Nanobody variants against HxsD

The target is the His-Xaa-Ser system protein HxsD from Vibrionaceae, or possibly one domain of it.

Target sequence: MLIHQLEKSTFSESVVRHALYWMSPLTTWKLADEDIRWTVHFSSQDEDIILEFERLLNDYLLREKLSKKTSSYLEGISAAVLSSVEKKLSK

Starting nanobody, numbered sequentially along the chain: QVQLVESGGGLVQPGGSLRLSCAASGFTFSDYWMTWVRQAPGKGPEWIATISRLGGLIYDDSTKGRFTISRDNAKNTLYLQMTSLKPEDTALYYCAKNRGRRGRRYYTNLDYRGPGTQVTVSS

Backbone model:
Amino acid sequence: MLIHQLEKSTFSESVVRHALYWMSPLTTWKLADEDIRWTVHFSSQDEDIILEFERLLNDYLLREKLSKKTSSYLEGISAAVLSSVEKKLSK
Amino acid sequence: QVQLVESGGGLVQPGGSLRLSCAASGFTFSDYWMTWVRQAPGKGPEWIATISRLGGLIYDDSTKGRFTISRDNAKNTLYLQMTSLKPEDTALYYCAKNRGRRGRRYYTNLDYRGPGTQVTVSS
Repeated sequence: MLIHQLEKSTFSESVVRHALYWMSPLTTWKLADEDIRWTVHFSSQDEDIILEFERLLNDYLLREKLSKKTSSYLEGISAAVLSSVEKKLSK
Repeated sequence: QVQLVESGGGLVQPGGSLRLSCAASGFTFSDYWMTWVRQAPGKGPEWIATISRLGGLIYDDSTKGRFTISRDNAKNTLYLQMTSLKPEDTALYYCAKNRGRRGRRYYTNLDYRGPGTQVTVSS
């Protein structure tokens, strides 16, 4: 059985669980919450399982990073629009 | 030129702890999977753990709880924290870089390895 530990400072629960969702057809797995790390137990000894999990982790990390940037950008646009409206109304 | 230089080995009593370091140069450290392997006299090499480019810690269940692999990409350094050391942990410990290729080679097929650091656990 292979163990794959992930630092919580790098990998949010959302990223880990999204990646693991797609692992279910390939292997059985168990997720444990261990203080500063996620610990995943894979029943398969196949190294291709680990490569696929790492691929999914990277994909969901990127998705999360892009989601945060998009949300921050939209928040900035909203603030700029509100500021502009406030200036117009106070004239 | 690729270089891996291990340090931190030594003589330690059973139950003791050691932290091994591996200083890497001559390649882009953050692009590679890194691995610790050990070899006791008269034994074949034994895989301890691998750390991925994303910082994932990969090891066999049989080694759980005593050894922890880590990396600091800013310092180009790989670490192995060892605790609860036993006489059977006596070996030459060396780090290695992996190509991270598909198949059954990314943690057992090593591109380059260092000369190692000796760990001796004895009363």

Every structure and binding outcome here is a prediction drawn from a modeled interface, not a measurement.

The first step changes the binder's L to F at position 57, in CDR2. Here the mutation lowers predicted binding. The leucine packs against target Q5 and R37 and shares a backbone hydrogen bond with Q5, while the variant has no reliable placement. A rigid ring may fit poorly beside this target strand. The starting design remains the incumbent, the best so far.

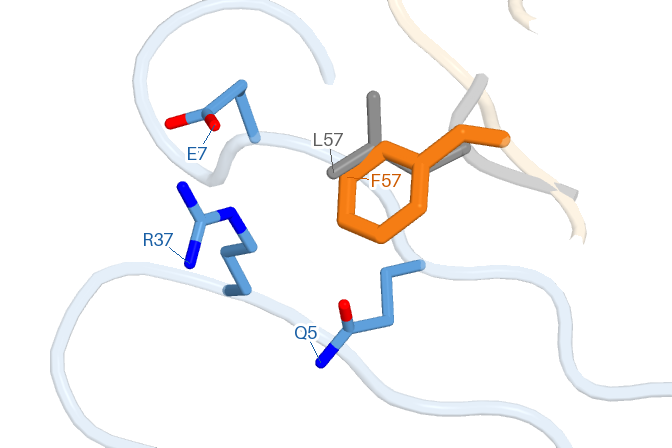
L to F at position 57, overlaid on the earlier pose near target Q5, E7 and R37, with the old side chain gray, the new one orange and target residues blue. These views use one predicted model apiece and draw its polar contacts as dashes; a bond that most other predictions lack is treated as absent in the text.

Next comes Y to K at position 107, in CDR3. For binding to the target, this is predicted to be highly beneficial. The tyrosine only grazes target E47, whereas lysine packs against it, although binder L54 loses target F11 and binder Y59 loses some contact with target I3 and Q5. A flexible chain may suit this spot better than a bulky ring. This variant becomes the incumbent.

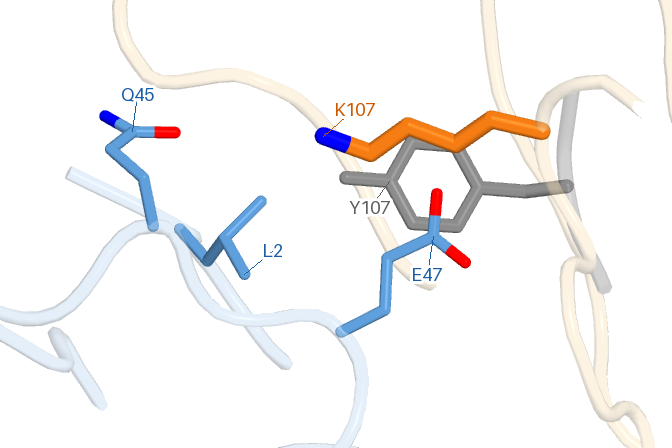
Y to K at position 107, with target L2, Q45 and E47.

In the event of S to G at position 52 and G to R at position 103, predicted affinity falls sharply. Binder S52 hydrogen-bonds to target E54, and binder G103 brushes target L51. The variant cannot be placed with confidence. Losing the serine hydroxyl is a plausible cost, but so is crowding from arginine.

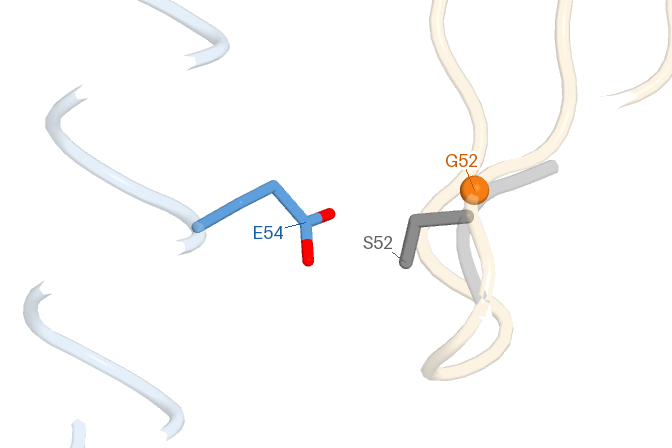
S to G at position 52, with target E54.

With W to Y at position 33, G to P at position 56 and Y to F at position 106, the binder is expected to trail the incumbent badly. In the incumbent, W33 of CDR1 covers I50, L51 and E54 on a target helix, G56 lies lightly against the target strand, and Y106 meets target E47 and I50. No dependable pose emerges, so a smaller ring and a constrained backbone are only suspects.

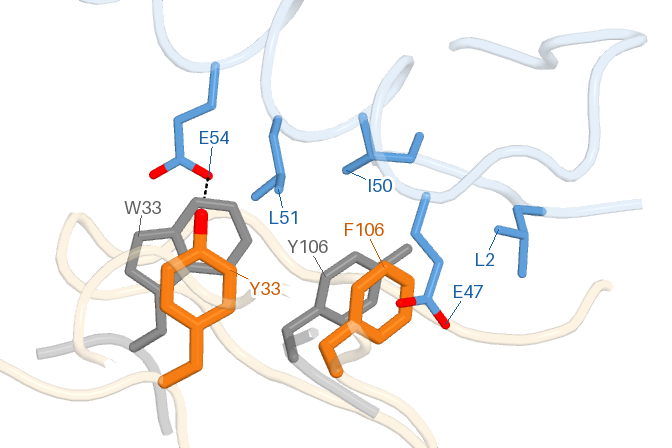
Y to F at position 106 and W to Y at position 33, with target E47, I50, L51 and E54.

The next step is W to H at position 33 alone. Here the mutation greatly lowers predicted binding. The variant's pose is uncertain, but the smaller, more polar histidine probably cannot replace tryptophan's broad cover over target I50, L51 and E54.

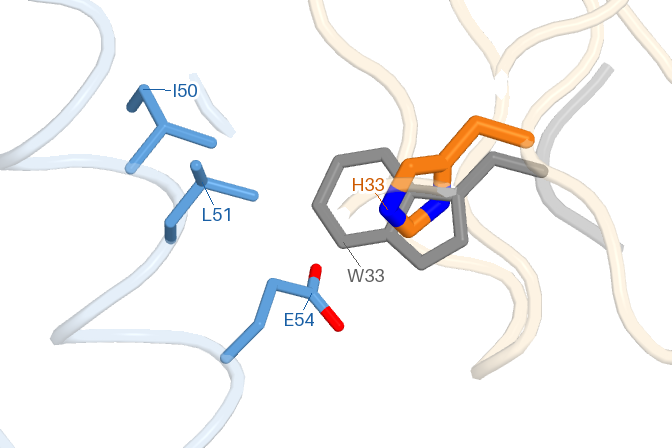
W to H at position 33, with target I50, L51 and E54.

Another step combines S to R at position 52, R to N at position 105 and K to H at position 107. For predicted binding, the set is strongly detrimental. The original residues touch target E54 or E47, and the variant finds no convincing pose. Arginine may be too long for the serine's place, though its effect is not isolated.

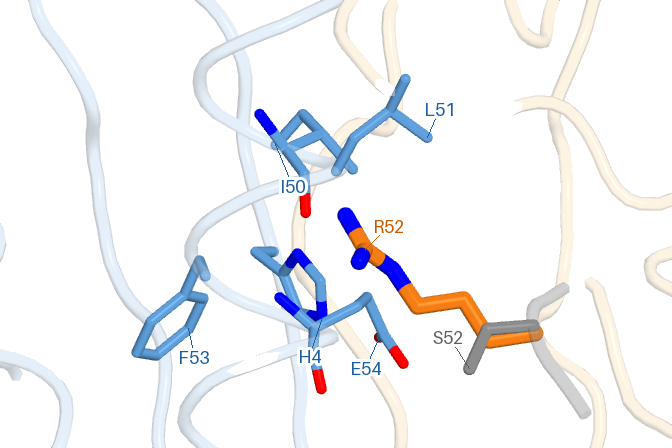
S to R at position 52, overlaid on the earlier pose near target H4, I50 and E54.

Given L to N at position 57, R to Q at position 104 and Y to F at position 106, affinity is expected to decrease. Asparagine keeps the backbone bond to target Q5 but loses the packing, and glutamine has less contact with target L51. Binder K64 also loses its salt bridge to target E34. Phenylalanine preserves the tyrosine's contacts, which suggests the cost lies with the other mutations.

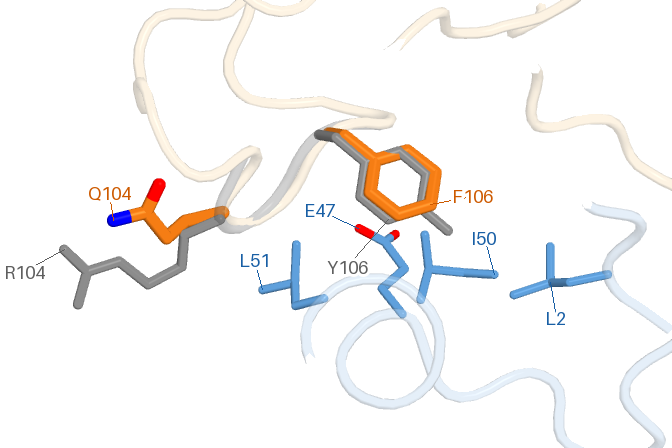
Y to F at position 106 and R to Q at position 104, with target E47, I50 and L51.

As long as W to Y at position 33 and I to L at position 58 are included, the binder is predicted to fall far behind the incumbent. Leucine meets target H4 and I50 just as isoleucine does. Tyrosine, however, loses target I50 and only skims L51 and E54, making the smaller ring the likelier cause.

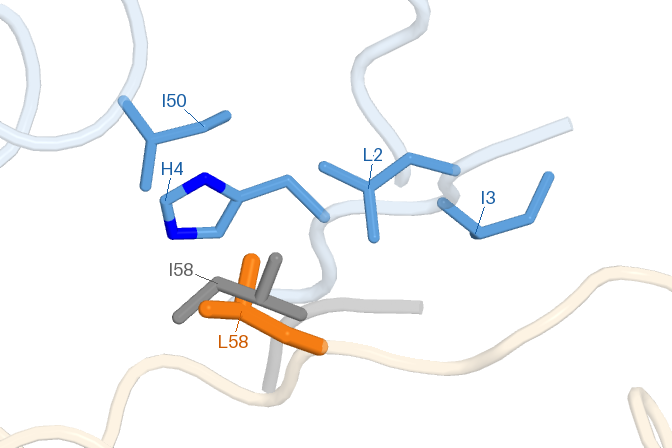
I to L at position 58, with target H4 and I50.

Here L to Y at position 57 lowers predicted binding. Tyrosine keeps the contacts with target Q5, adds packing against E7 and R37, and hydrogen-bonds to E7. These gains do not explain the outcome, although it echoes the result for phenylalanine at this position.

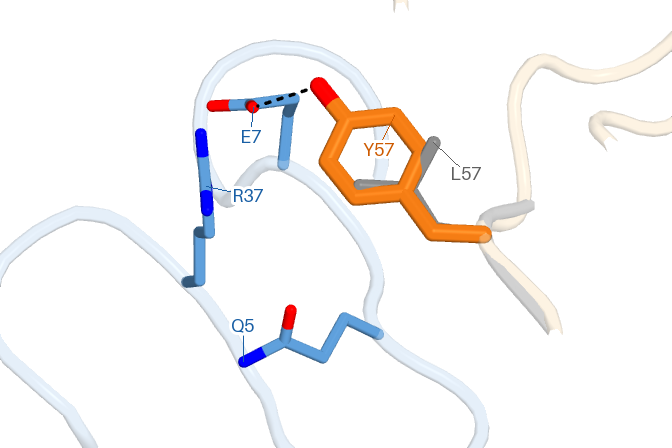
L to Y at position 57, with target Q5, E7 and R37.

The next step pairs L to M at position 57 with R to Q at position 102. For binding to the target, the pair is predicted to be beneficial. Methionine keeps the backbone bond and lies along target Q5, L6 and E7, while position 102 stays at the fringe of target L51. Binder L54 regains target F11, and binder K107 leaves target E47. An unbranched nonpolar chain may follow the strand better, but neither mutation is tested alone. Both enter the incumbent.

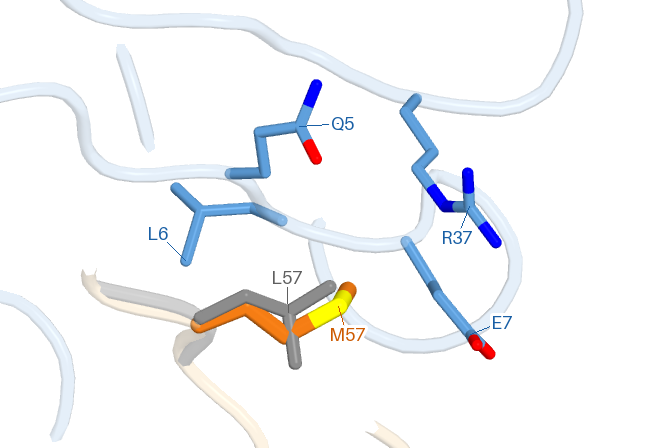
L to M at position 57, with target Q5, L6, E7 and R37.

In the event of G to L at position 55, I to L at position 58 and R to Q at position 104, modeled affinity decreases. Positions 55 and 104 make only glancing contact before and after, and position 58 retains target H4 and I50. Elsewhere, binder S52, L54 and D61 lose packing against target E54, F11 and M1 respectively, suggesting a looser overall fit.

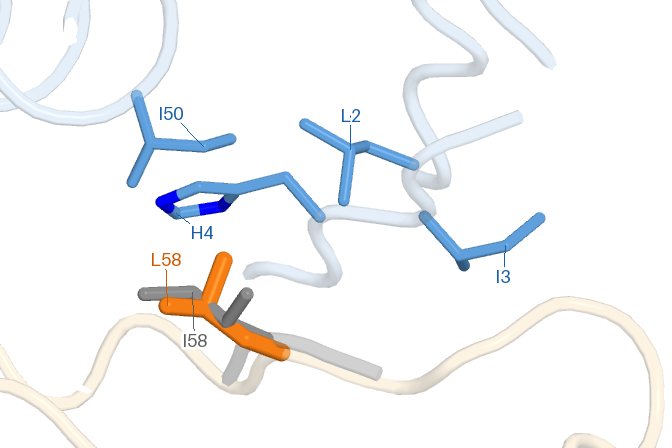
I to L at position 58, with target L2, I3, H4 and I50.

Carrying S to Y at position 52 and R to G at position 104, the binder is expected to underperform the incumbent by a wide margin. No trustworthy pose is found. Binder R104 has only light contact to lose, whereas S52 bonds to target E54, so a large ring in the serine's place is the more likely problem.

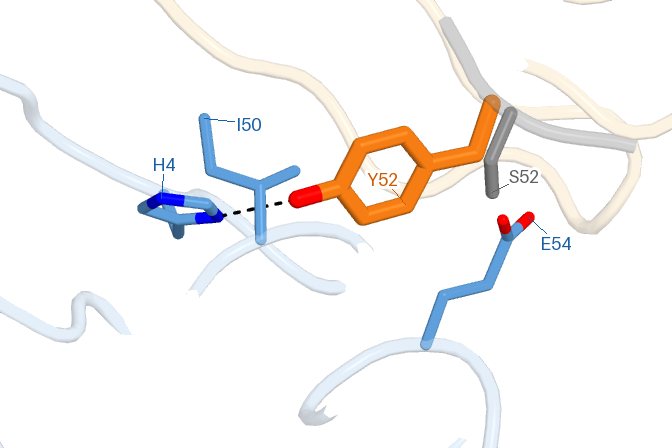
S to Y at position 52, with target H4, I50 and E54.

CDR3 next takes R to G at position 105, Y to F at position 106 and K to R at position 107. Here the mutations raise predicted binding. Glycine keeps the backbone hydrogen bond to target E47, phenylalanine still rests on E47 and I50, and arginine brushes target L2. Neighboring binder R104 gains a salt bridge to target D48, perhaps because the loop settles differently. The credit belongs to the group, and all three join the incumbent.

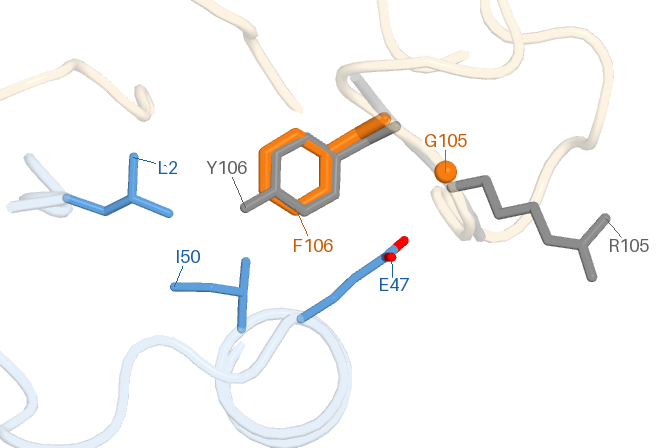
Y to F at position 106 and R to G at position 105, with target L2, E47 and I50.

For predicted binding, G to S at position 105 with R to M at position 107 is roughly neutral. The backbone bond from position 105 to target E47 disappears, while methionine packs against the nonpolar target L2. The loss and gain may cancel, and the incumbent stays.

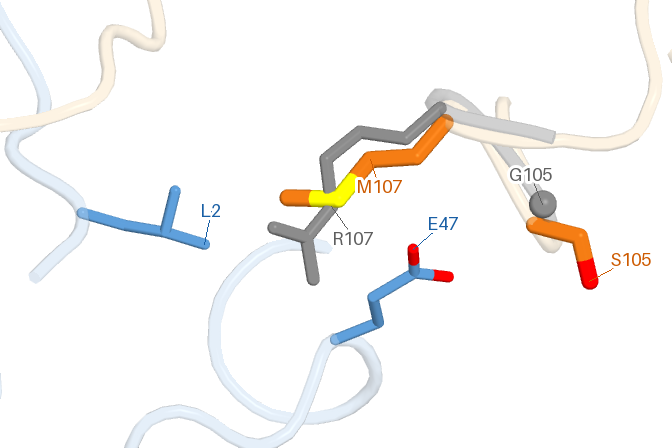
G to S at position 105 and R to M at position 107, with target L2 and E47.

With L to K at position 54, in CDR2, affinity is expected to drop steeply. The leucine nestles among the target's F11, L57, N58 and L61, whereas lysine only skirts target T10, F11 and N58. The salt bridge from binder K64 also goes. This largely nonpolar patch probably accommodates a charge poorly.

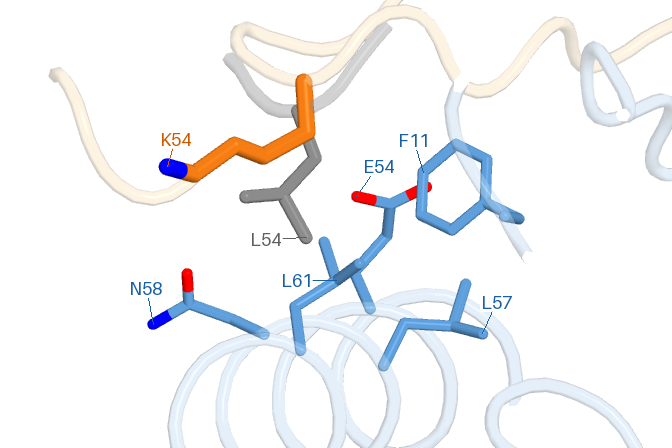
L to K at position 54, with target F11, L57, N58 and L61.

As long as it includes L to Q at position 54, G to A at position 55 and F to Y at position 106, the binder is predicted to fare far worse than the incumbent. Glutamine holds target F11 and N58 but loses target L57 and L61, while contacts at the other mutated positions change little. As with lysine, lost hydrophobic packing is the likely cause.

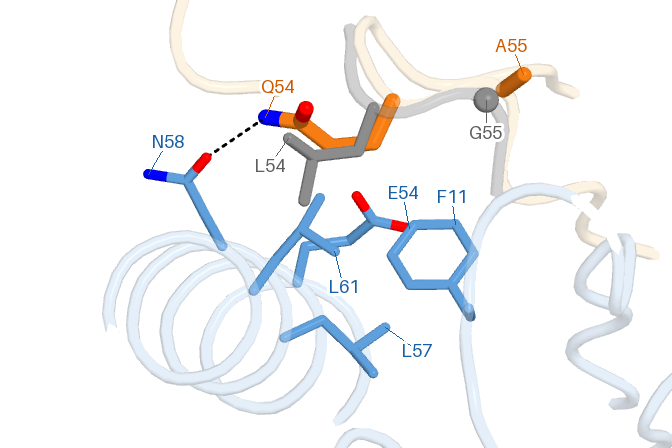
L to Q at position 54 and G to A at position 55, with target F11, L57, N58 and L61.

Here W to Q at position 33 sharply lowers predicted binding. Glutamine makes no lasting contact, giving up tryptophan's hold on target I50, L51 and E54. Binder R107 gains hydrogen bonds to target Q45 and E47, but these apparently cannot compensate.

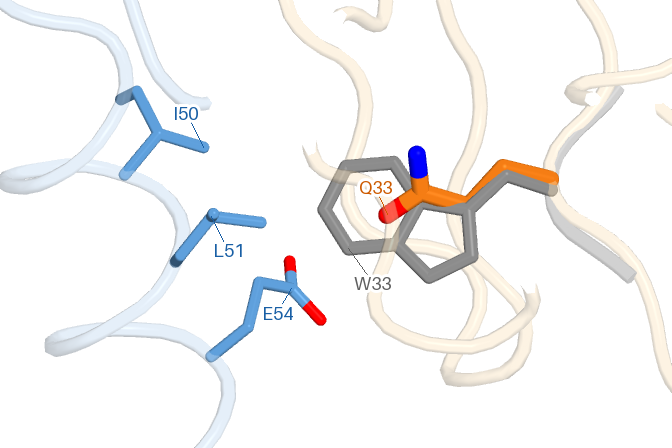
W to Q at position 33, with target I50, L51 and E54.

The best design overall differs from the start by M57, Q102, G105, F106 and R107. It is predicted to bind far better than the start, with a confidently modeled interface.

Final sequence: QVQLVESGGGLVQPGGSLRLSCAASGFTFSDYWMTWVRQAPGKGPEWIATISRLGGMIYDDSTKGRFTISRDNAKNTLYLQMTSLKPEDTALYYCAKNRGRQGRGFRTNLDYRGPGTQVTVSS

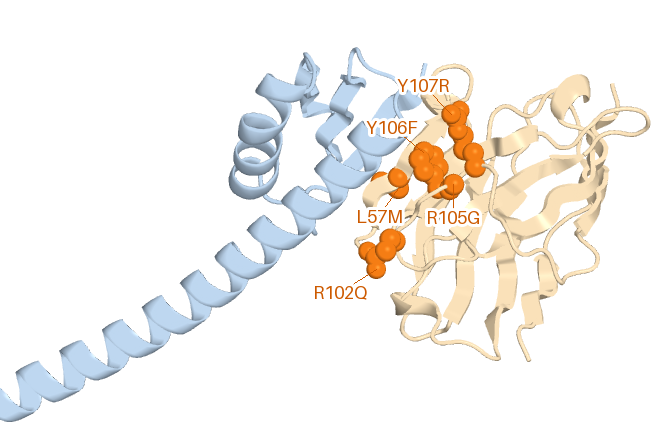
The whole final complex, with the target pale blue, the binder pale orange and side chains that differ from the start as orange spheres.

Against this target, the predictions favor tryptophan at binder position 33 to cover target I50, L51 and E54, and a hydrophobic leucine at position 54 for the patch around target F11, L57 and L61. They also appear to favor a small hydrogen-bonding serine at position 52, facing target E54, although it is only ever replaced alongside other mutations.

Along the target strand, the favored design pairs the backbones of binder M57 and Y59 with target Q5 and I3, with a flexible nonpolar side chain at position 57 and isoleucine at 58. Its aromatic F106 rests on target E47 and I50, and its positively charged K64 and R104 meet target E34 and D48. Position 107 seems to accept several long, flexible side chains.

The predictions argue against smaller residues at binder position 33, polar or charged ones at 54, aromatic rings at 57 and tyrosine at 107. Extra contacts alone do not guarantee better predicted binding.